Side-chain chemistry at a helical site on a Vibrio DUF2623 family protein, explored with a nanobody

The site considered here poses a mixed chemical problem. Along one target helix, the acids Glu90, Glu97 and Glu101 alternate with Asn94 and the broad indole of Trp91, while a neighbouring helix presents Lys52, Arg53 and Tyr56. A binder must therefore answer negative charge, positive charge and exposed aromatic surface within a small area. The target is a DUF2623 family protein from Vibrio, and the sequence used may be one domain of it. All structures and binding outcomes described here are computed predictions; none has been measured.

The target sequence is: MDDAQFELGKKDGYSAGTLVSGLAMSEKPQSYAVGYIAGYASYVASMEHGIKRAAYESGKLAFRYRVPRDIIKAIVLDDILKTTDNATYEWFENGVEAELEDFDKD

The binder is a nanobody, numbered sequentially along its chain. The starting sequence is: QVQLQESGGGLVQPGGSLRLSCAASGLISSINIMSWYRQAPGKERELVATTRSIRGSTQYADSVKGRFTISRDNAKNTVSLQMNSLKPEDTAVYYCNLSAKSGESFTDYWGQGTQVTVSS

Modelled complex:
Amino acid sequence: MDDAQFELGKKDGYSAGTLVSGLAMSEKPQSYAVGYIAGYASYVASMEHGIKRAAYESGKLAFRYRVPRDIIKAIVLDDILKTTDNATYEWFENGVEAELEDFDKD
Amino acid sequence: QVQLQESGGGLVQPGGSLRLSCAASGLISSINIMSWYRQAPGKERELVATTRSIRGSTQYADSVKGRFTISRDNAKNTVSLQMNSLKPEDTAVYYCNLSAKSGESFTDYWGQGTQVTVSS
């Protein structure tokens, strides 16, 4: 993991007003994309209903940015959200499926 | 306001079968997760089976794979758990869970539980 790219992505993701497209992210190192998802998830988690929202959005972005699910589960669900709630893990998977469904319709 | 009502529990011999049902009343968002959990005396509640609404995918606890089948009837807002080849270790109170997304809100609903007892 490139720690500098991860931290840069995390800073950018936390303060993102508009999420980066999958195409634009494809030009970045994977460690930047992972950080970006982590930063955005941290921001979303601070909001009302934030834990499940963060899981759902993280699942969508894992698919959009082509980041392995296991990496995002470990960093976001286990480390940032610190969830032991099975429903939160299922919302991550539902997020992946939501983005996949939208991709398939194109 | 959503309410969940479980049914189908009871006493059965090892090797037997039971079919649990959970009927949801009220307006249910199309983006949801319906699951069965169980809790045996002195143990923590554990996930048994889940079904996700968007693509209809399912997931099972390792201890029930091949024996239990979760199914969903969206027209009736009902989820079922077919439990075959039952073992004494399946004895527990079984709970239906609905986790629903409406806009940016996420809400969990739980049934009251139905007892399943597997005993010779």

In the starting model, the binder's first loop places Ile31 and Ile33 against the target's Trp91. Its second loop directs Arg52 and Arg55 towards the acids, with Ile54 between them. Its third loop brings Glu104 and Asp108 to the target's Arg53 and Lys52, and lays Phe106 across Lys52, Arg53, Tyr56 and Trp91. Each variant below is compared with the parent, meaning the leading design at that point.

The first variant carries Ile54→Tyr/Arg55→His/Glu104→Asp. With these mutations, the target is predicted to find the binder a looser partner, and the parent is unchanged. Ile54 packs on the target's Asn94, Glu97, Ala98 and Glu101, whereas Tyr54 only grazes Glu97. His55 keeps contact with Glu97 and hydrogen-bonds to Glu101, but the salt bridges from Arg55 to Glu101 and Asp104 are gone. Asp104 still pairs with the target's Arg53. The lost contact at position 54 may explain the result, although the mutations are not separated.

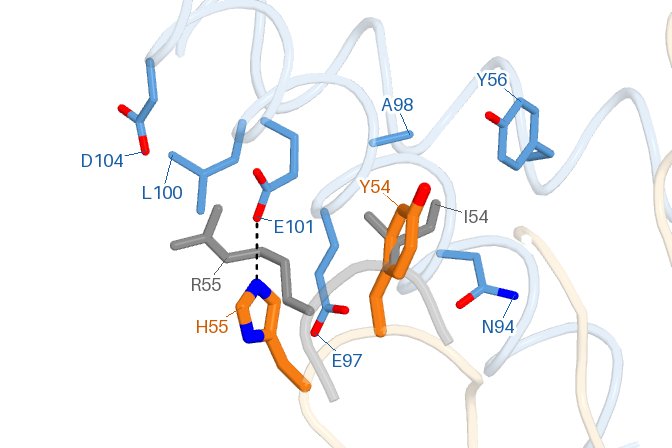
Arg55→His and Ile54→Tyr, with old side chains in gray, new ones in orange and target residues, including Asn94, Glu97 and Glu101, in blue. Each close-up shows one of several predicted models, with close polar atoms joined by dashes; the text follows the consensus of the predictions, so the two can differ.

The second variant combines Arg55→His/Glu104→Asp/Ser105→Ile, leaving Ile54 in place. The predicted direction of binding is upward, and all three mutations pass into the parent. His55 packs on the target's Glu97 without the former salt bridges, and Asp104 retains the one to Arg53. Ser105 had only a marginal contact with the target's His49, and Ile105 has no lasting one. The listed contacts do not explain the gain, since several are lost and none is added.

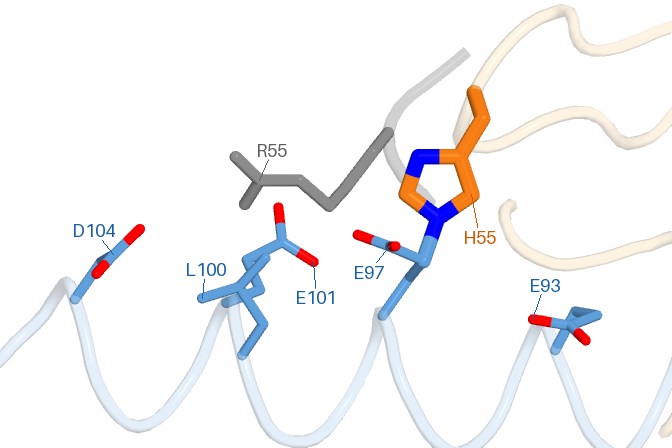
Arg55→His beside the target's Glu93, Glu97, Leu100, Glu101 and Asp104.

Ile31→Val/Ile33→Lys/Phe106→Val are next introduced into this parent. The predicted outcome for binding is a steep decline, and the parent stands. Before the change, Ile31 and Ile33 pack on the target's Trp91, and Phe106 covers Lys52, Arg53, Tyr56 and Trp91. Afterwards the model gives no dependable placement for the binder. Valine has no aromatic ring, so lost stacking surface at position 106 is a plausible contributor.

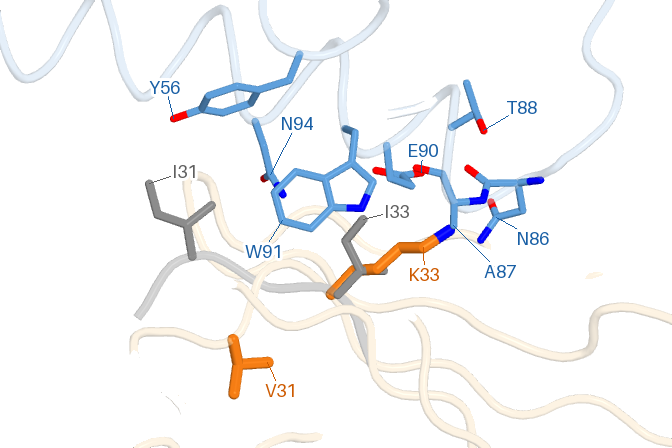
Ile33→Lys and Ile31→Val, with the variant laid onto the earlier design's pose, near the target's Tyr56, Glu90, Trp91 and Asn94.

The following variant bears Arg52→Trp/Ser99→Gly/Asp108→Tyr. In summary, it is a major predicted setback, and it is not adopted. The binder is modelled in a different pose: Trp52 packs on the target's Arg69, Val96, Glu97 and Leu100, and Tyr108 moves to Lys73, Tyr89 and Glu93. Gone are the Arg52 salt bridge to Glu90, the Ser99 hydrogen bond to Trp91 and the Asp108 salt bridge to Lys52. Tyrosine carries no negative charge to pair with that lysine, which may help to release the original pose.

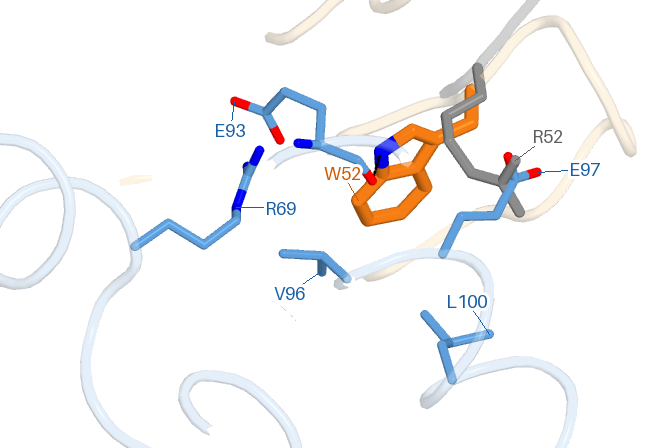
Arg52→Trp, with the old binder laid onto the new pose, near the target's Arg69, Glu93, Val96, Glu97 and Leu100.

Ile31→Asn/Ile33→Val/Ser99→Asp alter two loops together. The calculations indicate that this set strongly disfavors complex formation with the target, so the parent remains. All three positions meet the target's Trp91 in the parent, the isoleucines by packing and Ser99 by a hydrogen bond. In the variant, none of these contacts can be assigned with confidence. Asparagine is more polar than isoleucine and probably suits the face of the indole less well.

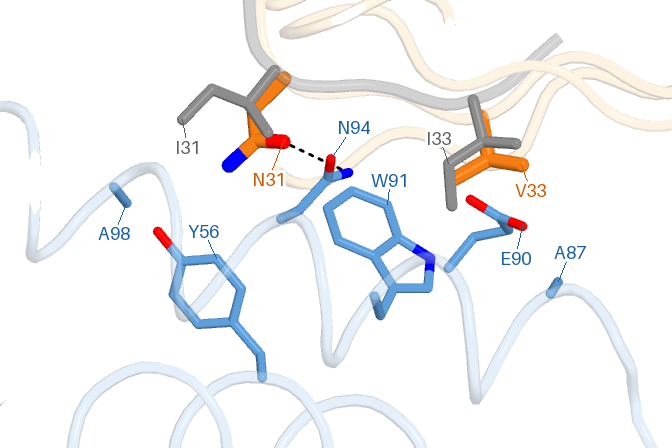
Ile31→Asn and Ile33→Val beside the target's Tyr56, Glu90, Trp91 and Asn94.

Arg52→Lys/Ser99→Val/Phe106→Asp form the next set. The predicted affinity class is severely compromised, and nothing is carried forward. Lys52 preserves the positive charge that Arg52 offers to the target's Glu90, yet the complex as a whole is no longer modelled reliably. Asp106 could in principle attract the target's Lys52 and Arg53, but it lacks the ring that Phe106 lays over them and over Tyr56 and Trp91. That loss is a likely factor.

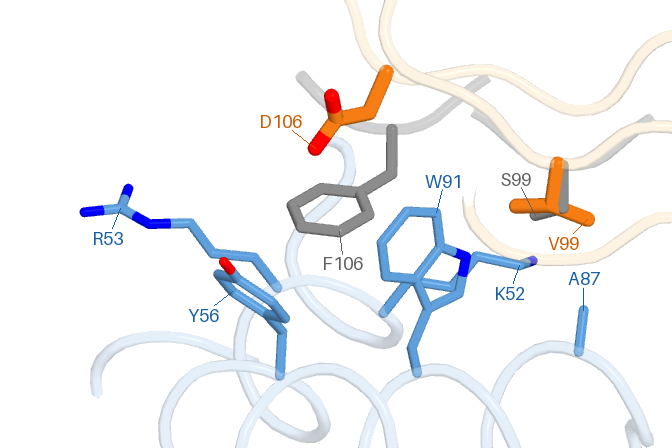
Phe106→Asp and Ser99→Val, with the variant laid onto the earlier design's pose, near the target's Lys52, Arg53, Tyr56 and Trp91.

Ile31→Val/Ile33→Lys reappear, now joined by His55→Gln, while Phe106 is left intact. The target is expected to find this binder a far looser partner, and the parent is kept. The packing of Ile31 and Ile33 on Trp91, and of His55 on Glu97, gives way to an uncertain arrangement. Keeping Phe106 is thus not enough to hold this combination in place. A charged lysine is a poor substitute for an apolar side chain against Trp91, which may contribute.

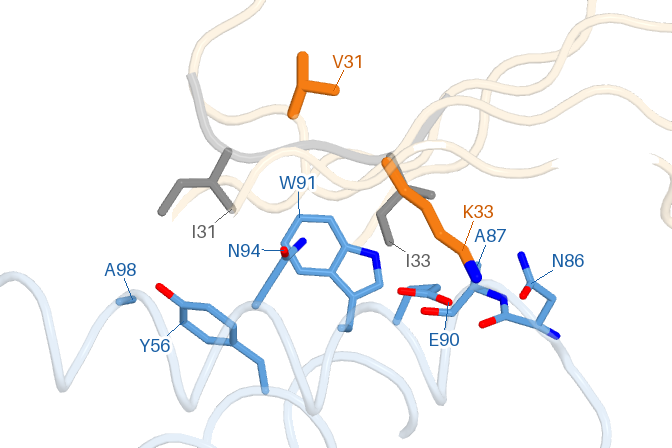
Ile33→Lys and Ile31→Val, with the variant laid onto the earlier design's pose, near the target's Tyr56, Glu90, Trp91 and Asn94.

Arg52→Thr/His55→Arg/Asp108→Glu are then tested. For this variant, the predicted direction of binding is sharply downward, and the parent is retained. Arg55 restores the starting residue, and Glu108 keeps the negative charge facing the target's Lys52, while Thr52 gives up the positive charge beside Glu90. The model does not settle on a trustworthy interface, and the contacts do not show which mutation matters.

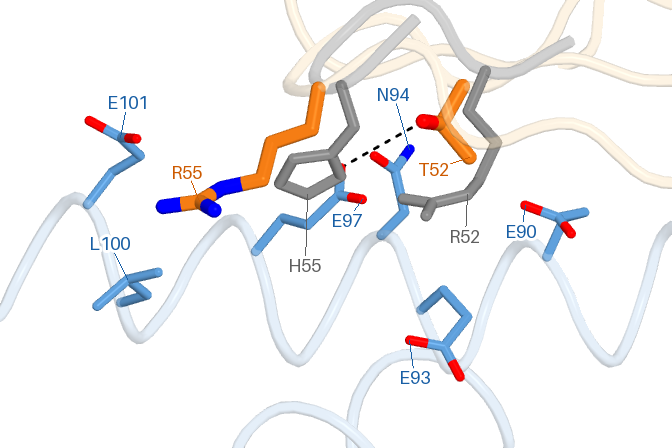
Arg52→Thr and His55→Arg beside the target's Glu90, Asn94, Glu97 and Glu101.

A further variant contains Ala100→Val/Asp104→Glu/Asp108→Leu. The predicted outcome is a large decline in binding, and the parent does not change. Ala100 makes only slight contact with the target's Trp91, and Glu104 is the residue of the starting design, where it paired with Arg53. Asp108, by contrast, forms a salt bridge with the target's Lys52 that uncharged leucine cannot form. This is the clearest chemical loss in a variant whose pose is itself unreliable.

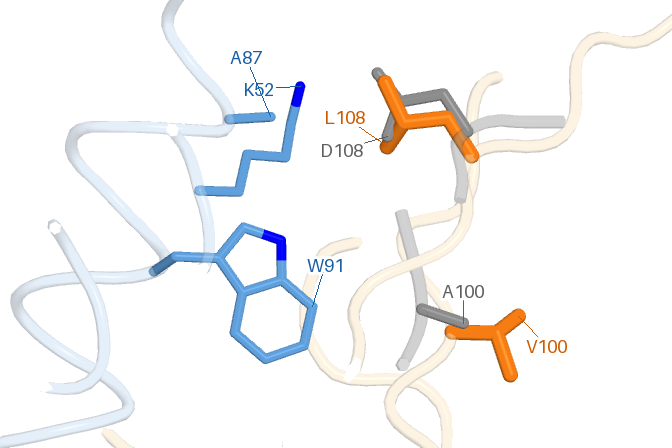
Asp108→Leu and Ala100→Val, with the variant laid onto the earlier design's pose, near the target's Lys52, Ala87 and Trp91.

Ile31→Asn/Ser99→Ala/Asp104→Glu are combined next. The variant amounts to a serious setback by prediction, and the parent stays. Ile31 loses its modelled packing on the target's Trp91 and Asn94, and Ser99 its hydrogen bond to Trp91, with no dependable replacement for either. The alanine side chain cannot form a hydrogen bond, which may weaken the hold on Trp91.

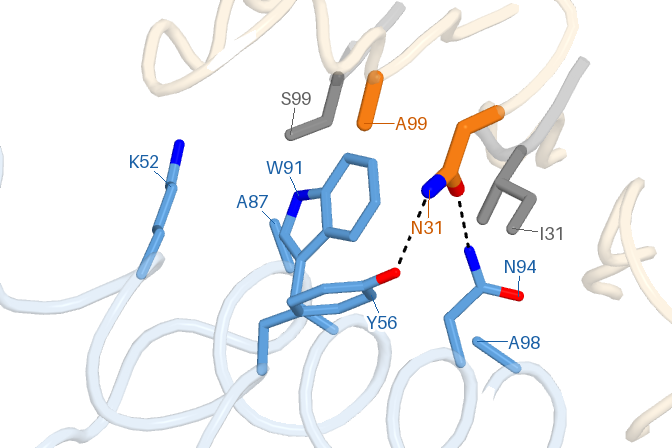
Ile31→Asn and Ser99→Ala beside the target's Lys52, Tyr56, Trp91 and Asn94.

Ser99→Trp/Ala100→Phe/Asp108→Trp place three aromatic residues in the third loop. The calculations indicate that they strongly disfavor complex formation, and the parent persists. The Ser99 hydrogen bond to the target's Trp91 and the Asp108 salt bridge to Lys52 are not recovered in any credible pose. The new side chains are much bulkier, so crowding against the target is a reasonable suspicion.

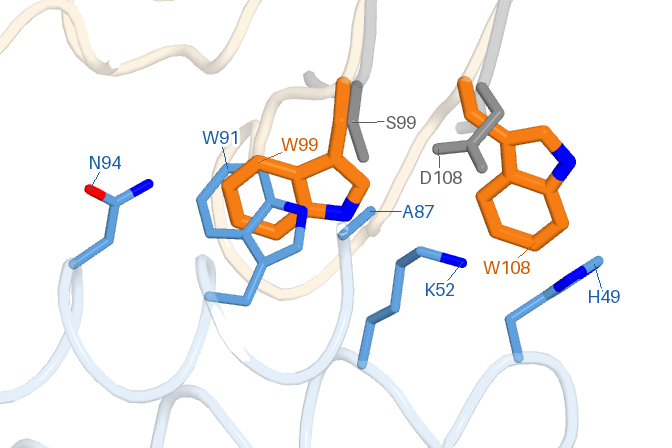
Asp108→Trp and Ser99→Trp, with the variant laid onto the earlier design's pose, near the target's His49, Lys52, Trp91 and Asn94.

Ile33→Leu/Arg52→Leu/Ser99→Val make up another set. Its predicted affinity class is badly compromised, and the parent is preserved. Leu33 remains apolar, as Ile33 is against the target's Glu90 and Trp91. Arg52, however, forms a salt bridge with Glu90, and leucine offers that acid neither charge nor a hydrogen bond. This mismatch may contribute to the loss of a confident interface.

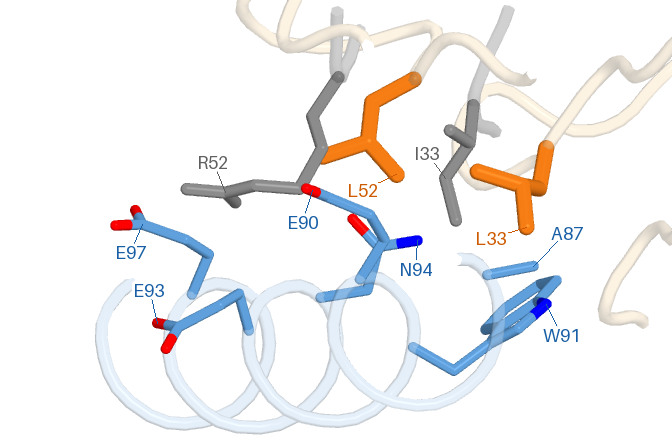
Arg52→Leu and Ile33→Leu beside the target's Glu90, Trp91, Asn94 and Glu97.

Lys101→Ser/Phe106→Asn/Asp108→Trp again modify the third loop. The target is predicted to find the result a much looser partner, and none of the mutations is kept. Lys101 and Phe106 both pack on the target's Tyr56 and Trp91 in the parent. Their replacements are smaller and probably cover less of that aromatic surface. The Asp108 salt bridge to Lys52 is also lost from view, as no firm pose emerges.

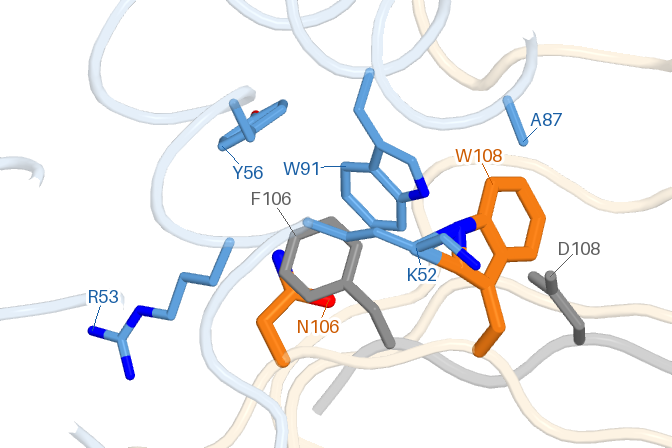
Phe106→Asn and Asp108→Trp beside the target's Lys52, Arg53, Tyr56 and Trp91.

Arg52→Asn/Ile54→Tyr/Thr107→Pro bring a tyrosine back to position 54, this time beside a shorter residue 52. The predicted direction of binding is upward, and all three mutations join the parent. Asn52 exchanges the salt bridge for hydrogen bonds to the target's Glu90 and Asn94. Tyr54 packs on Asn94, Glu97 and Glu101, and its side chain hydrogen-bonds to Glu101 and to the backbone of Ala98. The binder's Gln59 gains a hydrogen bond to Glu90, while position 107 has no steady contact before or after. The added polar contacts plausibly account for the gain, though the share of each mutation is unknown.

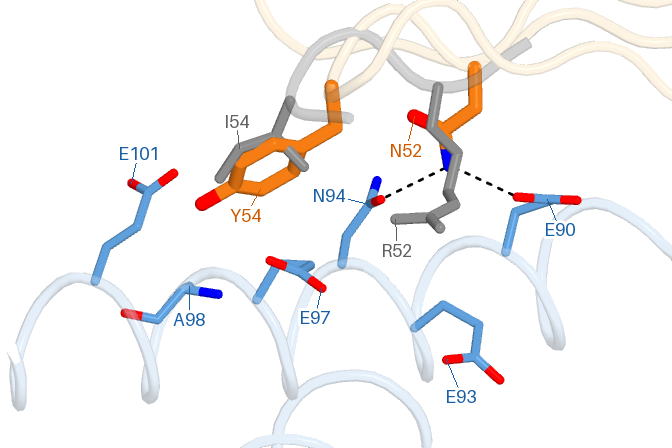
Ile54→Tyr and Arg52→Asn beside the target's Glu90, Asn94, Glu97, Ala98 and Glu101.

Thr58→Ala/Asp104→Phe/Asp108→Glu are made in this new parent. The predicted outcome for binding is a pronounced decline, so the parent is unaltered. Glu108 keeps the salt bridge to the target's Lys52, and Ala58 merely brushes Glu90. Phe104 still packs on the target's Arg53 but, having no charge, cannot maintain the salt bridge made by Asp104, a probable cost. Hydrogen bonds from Thr50, Asn52 and Tyr54 to the helix also disappear, and new contacts by Ile31 and the backbone of Asn32 do not offset the decline.

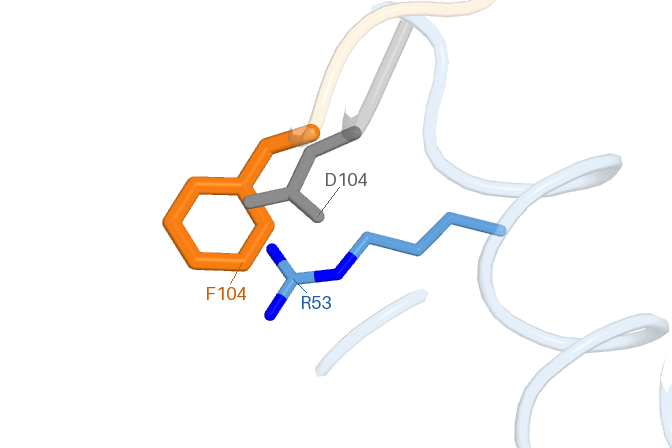
Asp104→Phe beside the target's Arg53.

Ile31→Leu/Thr50→Tyr/Phe106→Asn come next. By prediction this is a heavy setback, and the parent holds. Leu31 is still apolar, but Thr50 loses its modelled hydrogen bond to the target's Asn86, and Phe106 its packing on Lys52, Arg53, Tyr56 and Trp91. The model is too uncertain to assign new contacts. Asparagine has no aromatic ring to replace that of Phe106, which may matter here.

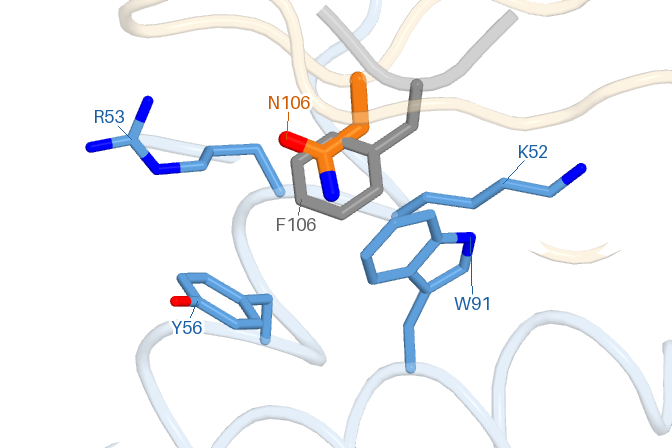
Phe106→Asn beside the target's Lys52, Arg53, Tyr56 and Trp91.

Ile33→Leu/Tyr54→His/Phe106→Ser follow. The calculations indicate that this set strongly disfavors complex formation, and the parent is kept. Ile33 packs on the target's Ala87, Glu90 and Trp91, and Tyr54 supplies both packing and hydrogen bonds around Glu97 and Glu101. Neither network survives in a reliable form. Serine is far smaller than phenylalanine, so reduced coverage at position 106 is a likely part of the loss.

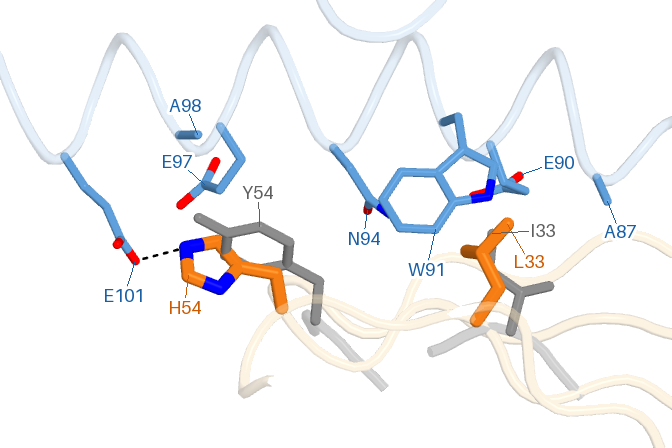
Ile33→Leu and Tyr54→His beside the target's Glu90, Trp91, Asn94, Glu97 and Glu101.

Ile31→Pro/Tyr54→Asn/Asp108→Asn are examined in the same parent. The predicted affinity class is severely compromised, and the mutations are set aside. Pro31 touches the target's Asn94 instead of Trp91, and Asn54 has only weak contact with Asn94 and Glu97. Asn108 replaces the salt bridge to Lys52 with a hydrogen bond. New contacts from Ser57 to Glu90 and Ser99 to Trp91 do not compensate. The smaller side chain at position 54 probably gives up much of tyrosine's contact surface.

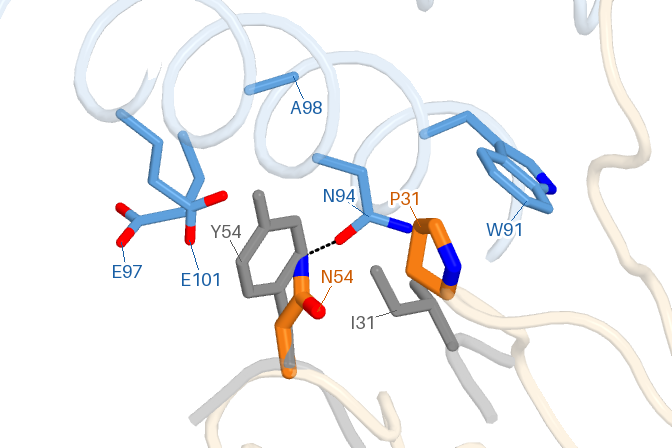
Tyr54→Asn and Ile31→Pro beside the target's Trp91, Asn94, Glu97, Ala98 and Glu101.

The leading design overall is therefore the parent formed by Arg52→Asn/Ile54→Tyr/Arg55→His/Glu104→Asp/Ser105→Ile/Thr107→Pro. It is predicted to bind far better than the starting nanobody, with moderate confidence in its interface. Its sequence is: QVQLQESGGGLVQPGGSLRLSCAASGLISSINIMSWYRQAPGKERELVATTNSYHGSTQYADSVKGRFTISRDNAKNTVSLQMNSLKPEDTAVYYCNLSAKSGDIFPDYWGQGTQVTVSS

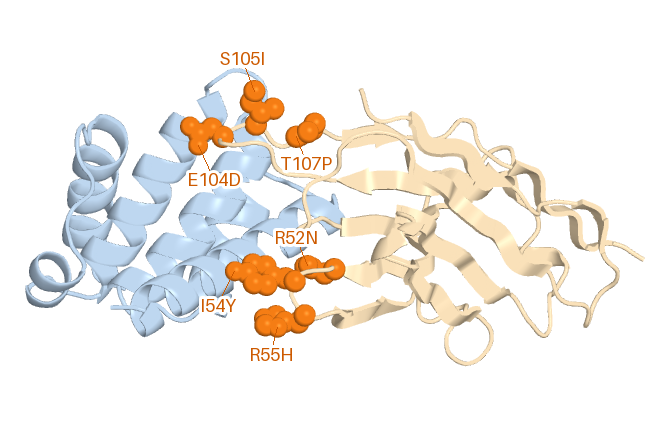
The whole final complex, with the target in pale blue, the binder in pale orange and the side chains that differ from the start shown as orange spheres.

Taken together, the predictions favor a binder that matches each part of this target with a different kind of side chain. Against the target's Trp91, they favor apolar isoleucine at binder positions 31 and 33 and a small, hydrogen-bonding serine at 99. Phe106 appears to be a central aromatic contact, spanning Lys52, Arg53, Tyr56 and Trp91: every variant that replaces it, whether with valine, aspartate, asparagine or serine, falls sharply. Facing the target's basic residues, aspartate is favored at 104 for Arg53 and at 108 for Lys52. Glutamate at either position appears only in combinations that fail or, at 104, in the weaker starting design, so its own effect is unresolved.

Along the acidic helix, the favored arrangement relies on hydrogen bonds more than on positive charge. Asn52 and Gln59 reach Glu90, His55 meets Glu97, and Tyr54 engages Glu97, Ala98 and Glu101. Tyr54 seems to depend on its surroundings, since it accompanies a loss beside Arg52 and a gain beside Asn52. The predictions advise against removing the ring at 106, the acids at 104 and 108, or the apolar contacts at 31 and 33, and against bulky residues at 99. Because the mutations are always tested in groups, these preferences belong to combinations, and the weight of any single position remains uncertain.